# Minibinder variants against an archaeal flavodoxin-like domain-containing protein

The target was a flavodoxin-like domain-containing protein from Archaea.

Target sequence: MGDRLEIGIIHGSRWGAGLKCCSYLKEKFSSLGHDVKVTSVSETDPKTYTLPDILIISTPVYMSFSRMKVRRAAKAIAARGGGRAFAVLQTGGTEKIQRDRISLIMERQGWKRTAPTIKVLVSEKEKGELRPGWEEKISEFVDSVLSSKGK

Starting minibinder: GKEEQYERIKAKLLGYKQKAEAELAKRGITDTPEGNQFFWKFMDAVMAMLAKEEPEAVAVFEKEVEEHY

Predicted structure:
Amino acid sequence: MGDRLEIGIIHGSRWGAGLKCCSYLKEKFSSLGHDVKVTSVSETDPKTYTLPDILIISTPVYMSFSRMKVRRAAKAIAARGGGRAFAVLQTGGTEKIQRDRISLIMERQGWKRTAPTIKVLVSEKEKGELRPGWEEKISEFVDSVLSSKGK
Amino acid sequence: GKEEQYERIKAKLLGYKQKAEAELAKRGITDTPEGNQFFWKFMDAVMAMLAKEEPEAVAVFEKEVEEHY
Repeated sequence: MGDRLEIGIIHGSRWGAGLKCCSYLKEKFSSLGHDVKVTSVSETDPKTYTLPDILIISTPVYMSFSRMKVRRAAKAIAARGGGRAFAVLQTGGTEKIQRDRISLIMERQGWKRTAPTIKVLVSEKEKGELRPGWEEKISEFVDSVLSSKGK
Repeated sequence: GKEEQYERIKAKLLGYKQKAEAELAKRGITDTPEGNQFFWKFMDAVMAMLAKEEPEAVAVFEKEVEEHY
């Protein structure tokens, strides 16, 4: 099935590392023939957000704590479209994926996870920059998301 | 300044996080569904409290997170 998918990416990183990750996600999914829309949670109305085939949620995680605006948007969107696909990308300072609350929010509303949550590491020295290896992590994530969607 | 406001909120959040982690360890529920629920509810309340007490500093903190992460 080579069907063109509608992929939505929402993020909480207006100028930061998360936005860079989402731009690369868009590049990768688009290069594979899919329609991709990247939207900031600050500019998203969850009540009118157009539900995609796959929702990718990008959130900063600091001190084991995901951003509240992203969680609230995810919850409101999730209530409108159970049974659709999602996956989560975190950005943060440490490798441990800590308390993936957004995935639980989505799953409780009937959405289906299409890839394990990944975390992309942020540079400690330069604001908005990423540690090496982030492109490969995102490429693997894209492949995982798409390989599961056919179910 | 803005740097001082950011560091103050960061320090407070770290302190509360450490208290929550200590309580999870004391109860033996670290990295369990029950423990995660407790942690999230506690930190949500902490953020709500800080936003009420120091709204300007919390806004600075949130903006810095948007710019860094």

All structures and binding effects described here were inferred by computation, not observed in experiments.

## Contacts across the three binder helices

With K17L/L24Y in helix 1, the binder's hold on the target was predicted to loosen relative to the starting sequence, which served as the first working design. K17 had lain against target M63, while L24 only grazed target R99. The variant could not be placed reliably on the target, so contacts offered no explanation. Both swaps were dropped.

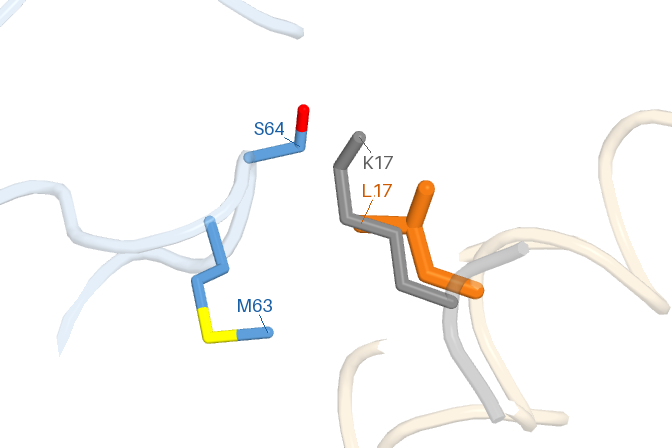
The K17L swap near target M63 and S64, with the old side chain in gray, the new one in orange and target residues in blue. These views use one predicted model apiece and draw its polar contacts as dashes; the text counts only contacts that most of the models share.

The F39I/E66K variant performed worse in the predictions than the working design. F39 in helix 2 had packed against target S64 and R99, and E66 in helix 3 had formed a salt bridge with target R67. No dependable bound structure emerged. A lysine facing that arginine would plausibly be repelled, although the smaller side chain at 39 may also have mattered.

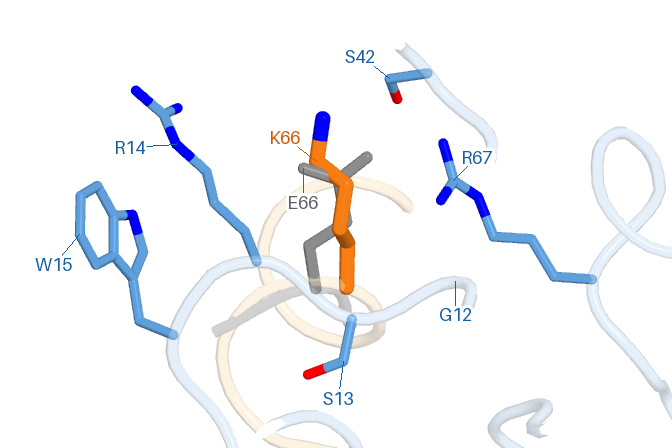
The E66K swap beside target R14, W15 and R67.

Predicted affinity improved with W40D/H68R, which became the working design. In helix 2, W40 had rested on target R99, R101 and L104, whereas D40 lay against target R71 and R101, whose positive charge probably suited an acid. In helix 3, R68 lost the histidine's hydrogen bond to the backbone of target S123 and stayed against target K127, despite their like charges. Binder F39 and D44 also gained packing on target F65 and M68, respectively. The aspartate offered the readier explanation, but neither swap was tested alone.

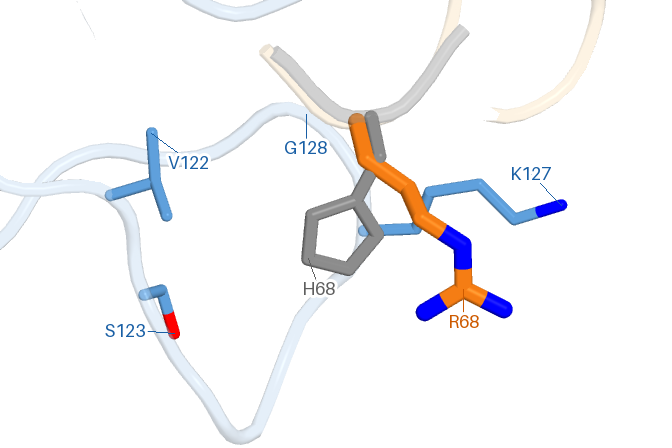
The H68R swap near target V122, S123 and K127.

The binder bearing Q37D/D40E was computed to perform about like the working design. D37 turned a packing contact with target R101 into a salt bridge, and E40 bridged to target R71 and R101. Binder K10, however, left target M63, and E66 lost a hydrogen bond to the backbone of target R14. The added charge pairing brought no clear net benefit, and the swaps were not kept.

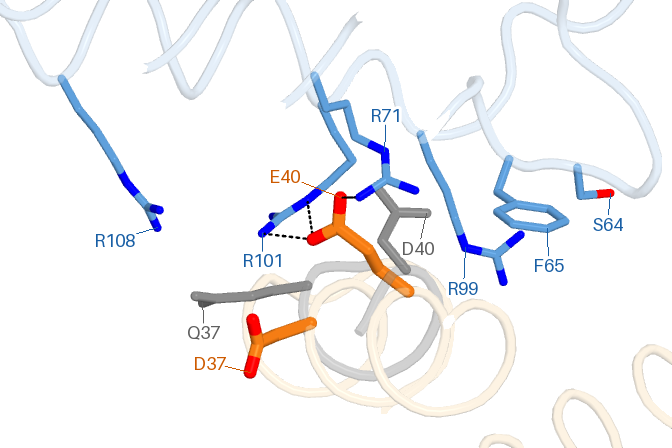
The Q37D and D40E swaps near target R71, R99 and R101.

After M43N/E64R, the modelled interface was far less stable. M43 in helix 2 had packed on target F65, and E64 in helix 3 had paired with target K127. The variant had no trustworthy binding geometry. Placing a small polar group against an aromatic ring and a positive charge beside a lysine could each have contributed.

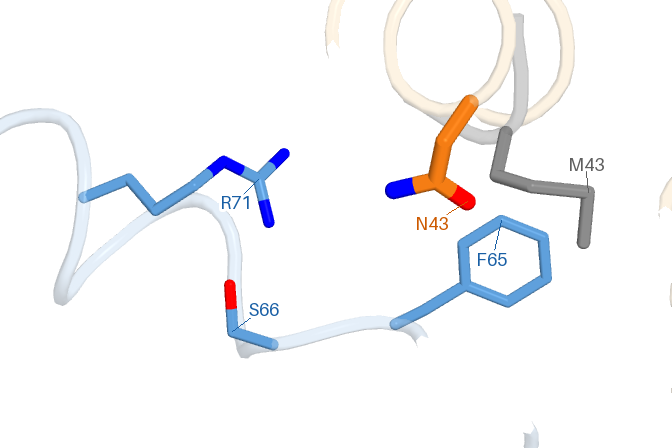
The M43N swap beside target F65, S66 and R71.

## Helix 2 and its neighbours at target M63, F65 and R99

With F39I/K41R, the predicted hold on the target loosened. F39 had spanned target S64, F65 and R99, but I39 reached only R99. Neither lysine nor arginine at binder position 41 made lasting contact. The loss of the ring was therefore the likelier cause, and new helix 1 contacts with target M63 and R99 did not compensate.

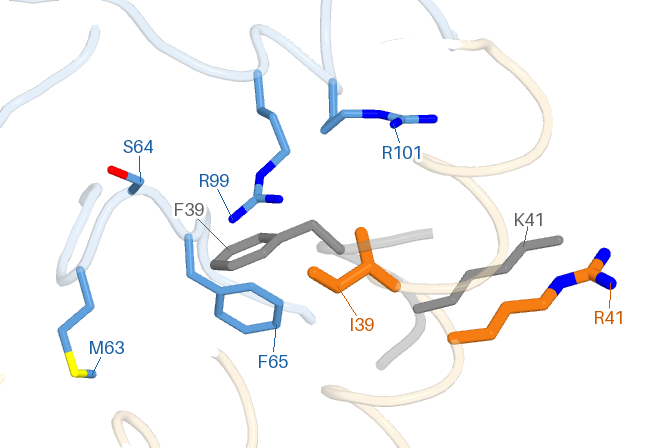
The F39I and K41R swaps with target S64, F65, R99 and R101.

The L14M/F39Y variant was predicted to perform better than the working design and replaced it. M14 in helix 1 packed on target M63, as the leucine had. Y39 preserved the ring's contacts with target S64, F65 and R99 and added a hydrogen bond to the backbone of target M63. A hydroxyl on an already well-seated ring plausibly helped, although its effect was not separated from that of M14.

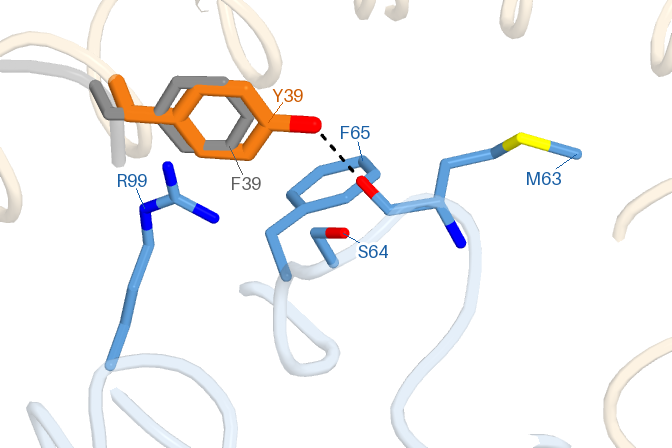
The F39Y swap among target M63, S64, F65 and R99.

Computed affinity declined with D40F/F61W. D40, which in the working design formed salt bridges with target R71 and R101, gave way to a ring lying on target R99, R101 and L104, much like the original tryptophan. W61 in helix 3 retained packing on target Y62, while binder K10 and L13 lost touch with target M63. The result was consistent with a preference for an acid over an aromatic at 40, though W61 may have shared the cost.

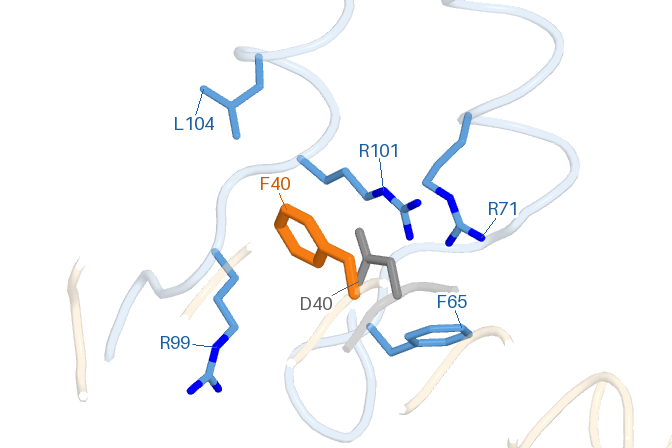
The D40F swap near target R71, R99, R101 and L104.

The binder bearing N36D/D44Y, both in helix 2, underperformed the working design in the predictions. D36 gained a salt bridge with target R99 but no longer touched target R101. Y44 packed on target F65, M68 and R71 and hydrogen-bonded to the backbone of target S66, at the price of the aspartate's salt bridge with R71. Broader packing apparently did not offset that loss and the thinner contact with R101, which binder Q37 also left.

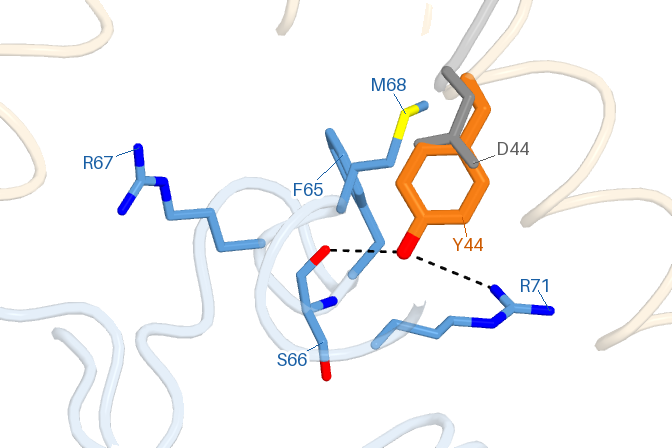
The D44Y swap beside target F65, S66, M68 and R71.

After M14W/N36Q, the interface was predicted to be about as stable as before. W14 packed on target M63 just as methionine had. Q36 stayed on target R99, reached target L104 and exchanged packing on target R101 for a hydrogen bond to its backbone. Both positions seemed to tolerate these larger side chains, but the working design was left unchanged.

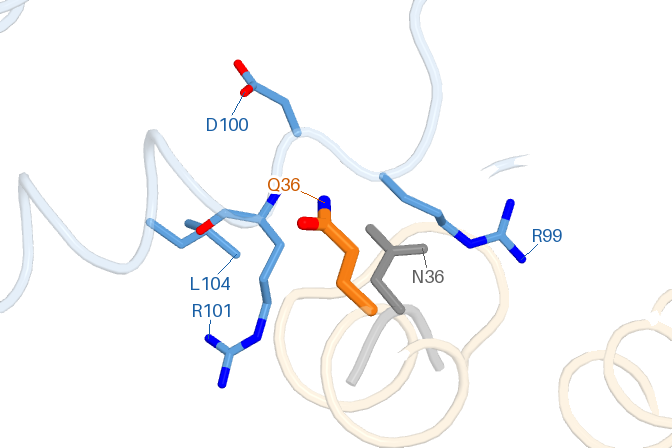
The N36Q swap near target R99, R101 and L104.

## Helix 3 and the flanking contacts

With E62Q/K63H in helix 3, the binder's hold was expected to weaken. Neutral Q62 lost the salt bridge to target R67 and found no stable substitute. H63 sat more fully on target W15 than the lysine had, but binder E66 lost its own packing on that ring. Removing a charge partner of R67 probably outweighed the histidine's contribution.

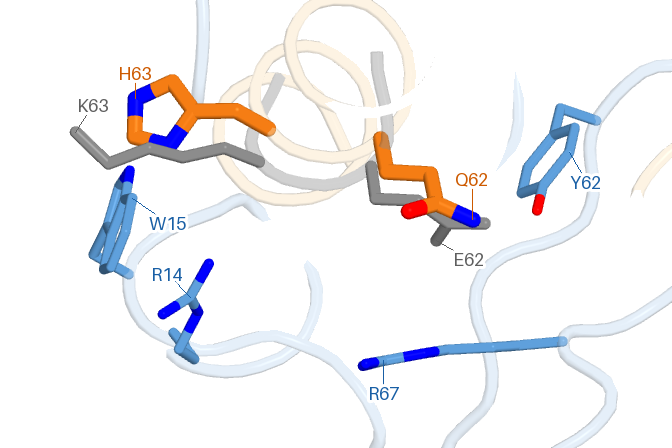
The E62Q and K63H swaps near target W15 and R67.

The Y39W/V65I variant fared worse in the model than the working design. W39 hydrogen-bonded to the backbone of target M63 and S64 but lost contact with target F65, and binder D40 lost its salt bridge to target R71. I65 in helix 3 packed on target P60 and Y62, like the valine. The bulkier ring at 39 may have fitted less well, although an effect of I65 could not be excluded.

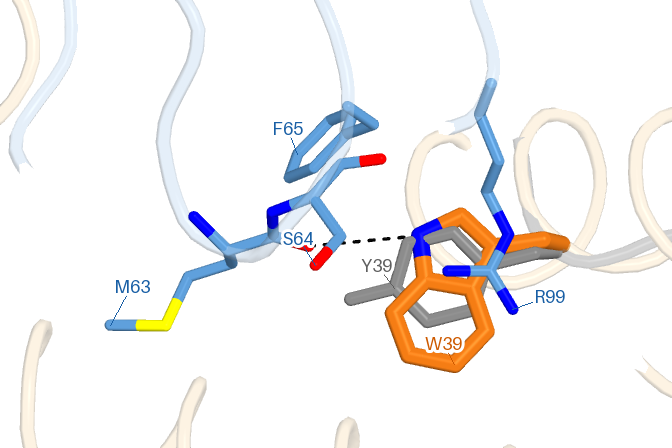
The Y39W swap among target M63, S64, F65 and R99.

Predicted affinity fell with L13I/E66Q. I13 in helix 1 kept the leucine's contact with target M63. E66 had packed on target R14, W15 and R67, paired with the charge of R67 and made backbone hydrogen bonds with target W15 and G16. Q66 retained only the G16 bond and packing on R67. Because glutamine is close to glutamate in shape, the negative charge appeared to matter.

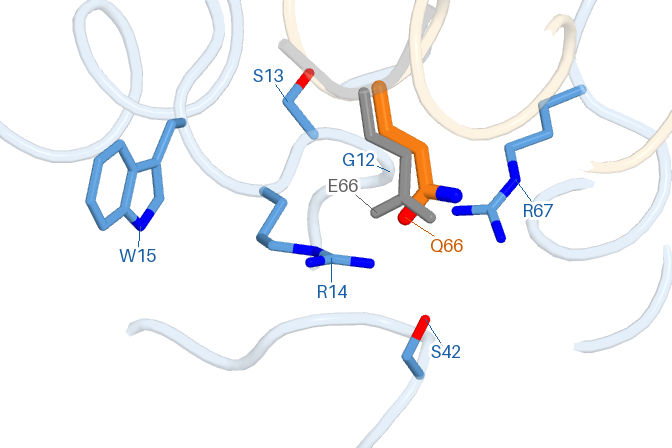
The E66Q swap beside target R14, W15 and R67.

The binder bearing D31I/Q37M was predicted to underperform the working design. In the loop before helix 2, I31 traded a salt bridge with target K96 for packing on target R99. M37 only brushed target R101, on which the glutamine had rested. Binder N36 also came away from both arginines, and Y39 from target F65. Hydrophobic replacements seemed poorly matched to this charged surface.

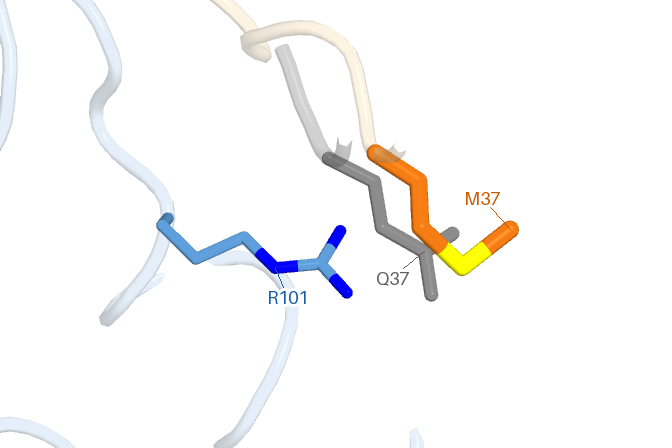
The Q37M swap near target R101.

After N36H/E66F, the computed interface was less stable. H36 kept contact with target R99 but not R101, and binder D40 lost its salt bridge to R101. F66 merely packed on target R67, without the glutamate's salt bridge or backbone hydrogen bonds. This again suggested that position 66 needed an acid, though H36 may have added to the decline.

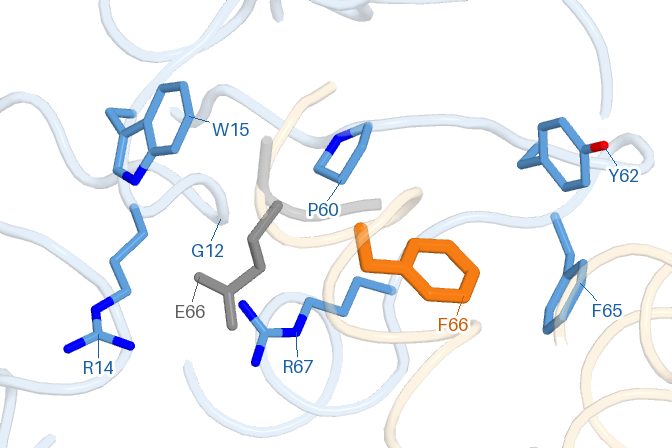
The E66F swap near target R14, W15 and R67.

With F61Y/E64R, the modelled hold on the target slackened. Y61 packed on target Y62 as the phenylalanine had, but R64 lost the salt bridge to target K127 and made no persistent contact. Binder E67 also lost packing on target W15 and a backbone hydrogen bond with target G128. The charge reversal was the likelier cause, since the earlier variant containing it had also declined.

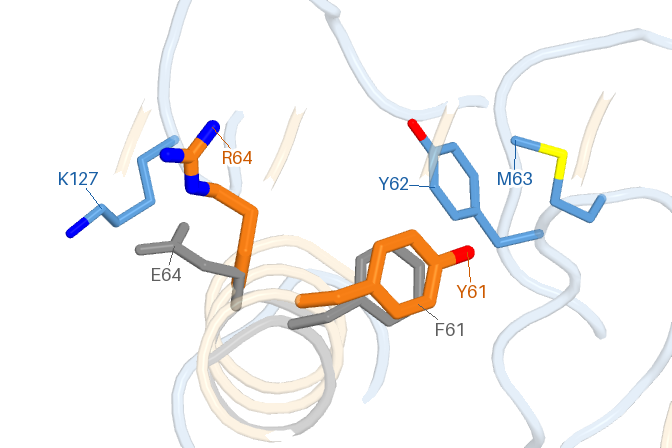
The F61Y and E64R swaps with target Y62, M63 and K127.

The E62D/E67K variant performed better in the predictions and became the working design. The shorter D62 preserved the salt bridge with target R67. K67 kept the packing on target W15 and the backbone hydrogen bond with target G128, but gave up the glutamate's salt bridge to target K127. These contacts did not account for the improvement.

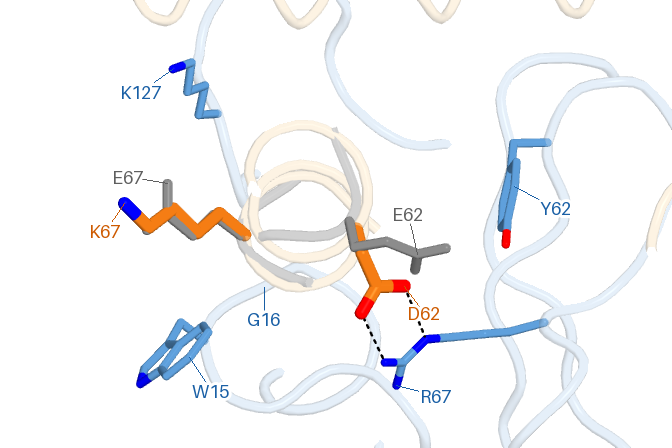
The E62D and E67K swaps near target W15, R67 and K127.

## Helix 1 and the approach to target R99

Computed affinity rose with K2D/G15P, and both swaps were carried forward. Neither helix 1 position engaged the target consistently, before or after. Elsewhere, binder N36 gained a hydrogen bond to the backbone of target R99, and E66 gained packing on target G12. Any benefit was presumably indirect, and because proline usually disrupts helices, it offered no general rule.

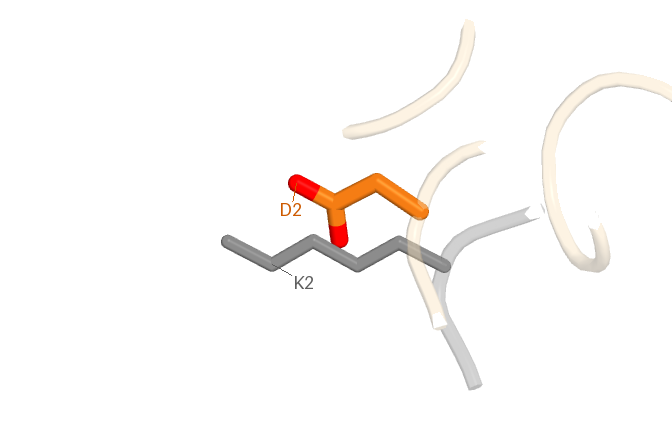
The K2D swap, with no target residue close enough to be drawn.

The binder bearing D31E/Y39E was predicted to fall far below the working design. E31 moved its salt bridge from target K96 to R99. E39 bridged to target R99 and R101 and still touched F65, but lost the tyrosine's packing on target S64 and R99 and its hydrogen bond to the M63 backbone. Binder N36 lost its contacts with R99 as well. Even beside arginines, extra salt bridges evidently did not replace the ring and the contacts around it.

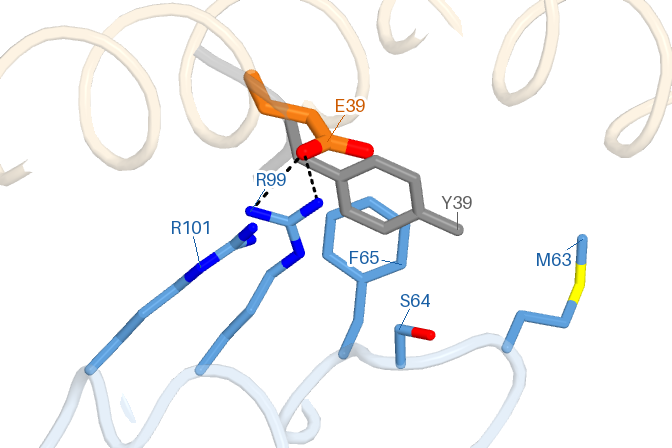
The Y39E swap among target M63, F65, R99 and R101.

## The interface as a whole

The best design combined W40D/H68R, L14M/F39Y, E62D/E67K and K2D/G15P. It was predicted to bind far better than the starting design, and its interface was modelled with confidence.

Final sequence: GDEEQYERIKAKLMPYKQKAEAELAKRGITDTPEGNQFYDKFMDAVMAMLAKEEPEAVAVFDKEVEKRY

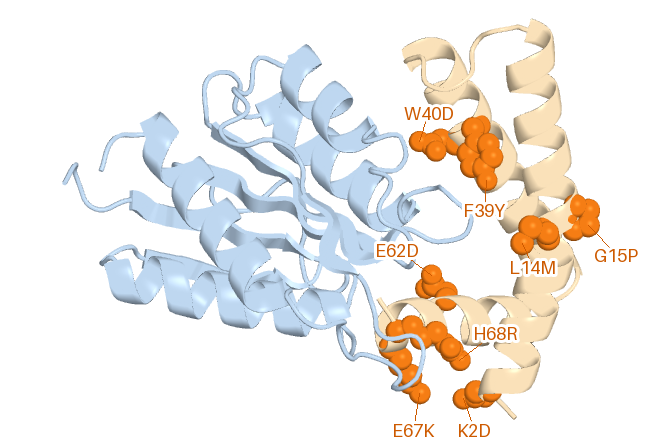
The final complex, with the target in pale blue, the binder in pale orange and side chains that differ from the start as orange spheres.

Since all swaps came in pairs, preferences at single positions remained inferences. The predictions favored acids facing the target's basic residues: binder D40 at R71 and R101, D44 at R71, D31 at K96, D62 at R67, E66 at R14 and R67, and E64 at K127. Either aspartate or glutamate appeared workable at 40 and 62. Neutral amides, N36 or Q36 together with Q37, suited the edge formed by target R99 and R101.

Between the charged sites, the predictions favored close packing. Binder position 39 did best as tyrosine, with its ring on target S64, F65 and R99 and a hydrogen bond to the M63 backbone. Binder K10, L13, M14 and K17 surrounded target M63, M43 covered target F65, and F61 and V65 lay on target Y62. The terminal Y69, never varied, packed among target P60, Y62, G92 and V122 and hydrogen-bonded through its backbone to target S13, G18 and T91.

The predictions disfavored variants that neutralized or reversed the acids at binder positions 31, 40, 44, 62, 64 and 66, that put isoleucine, tryptophan or glutamate at 39, or that placed asparagine at 43. Additional salt bridges alone did not ensure better predicted binding, particularly when they came at the expense of aromatic packing.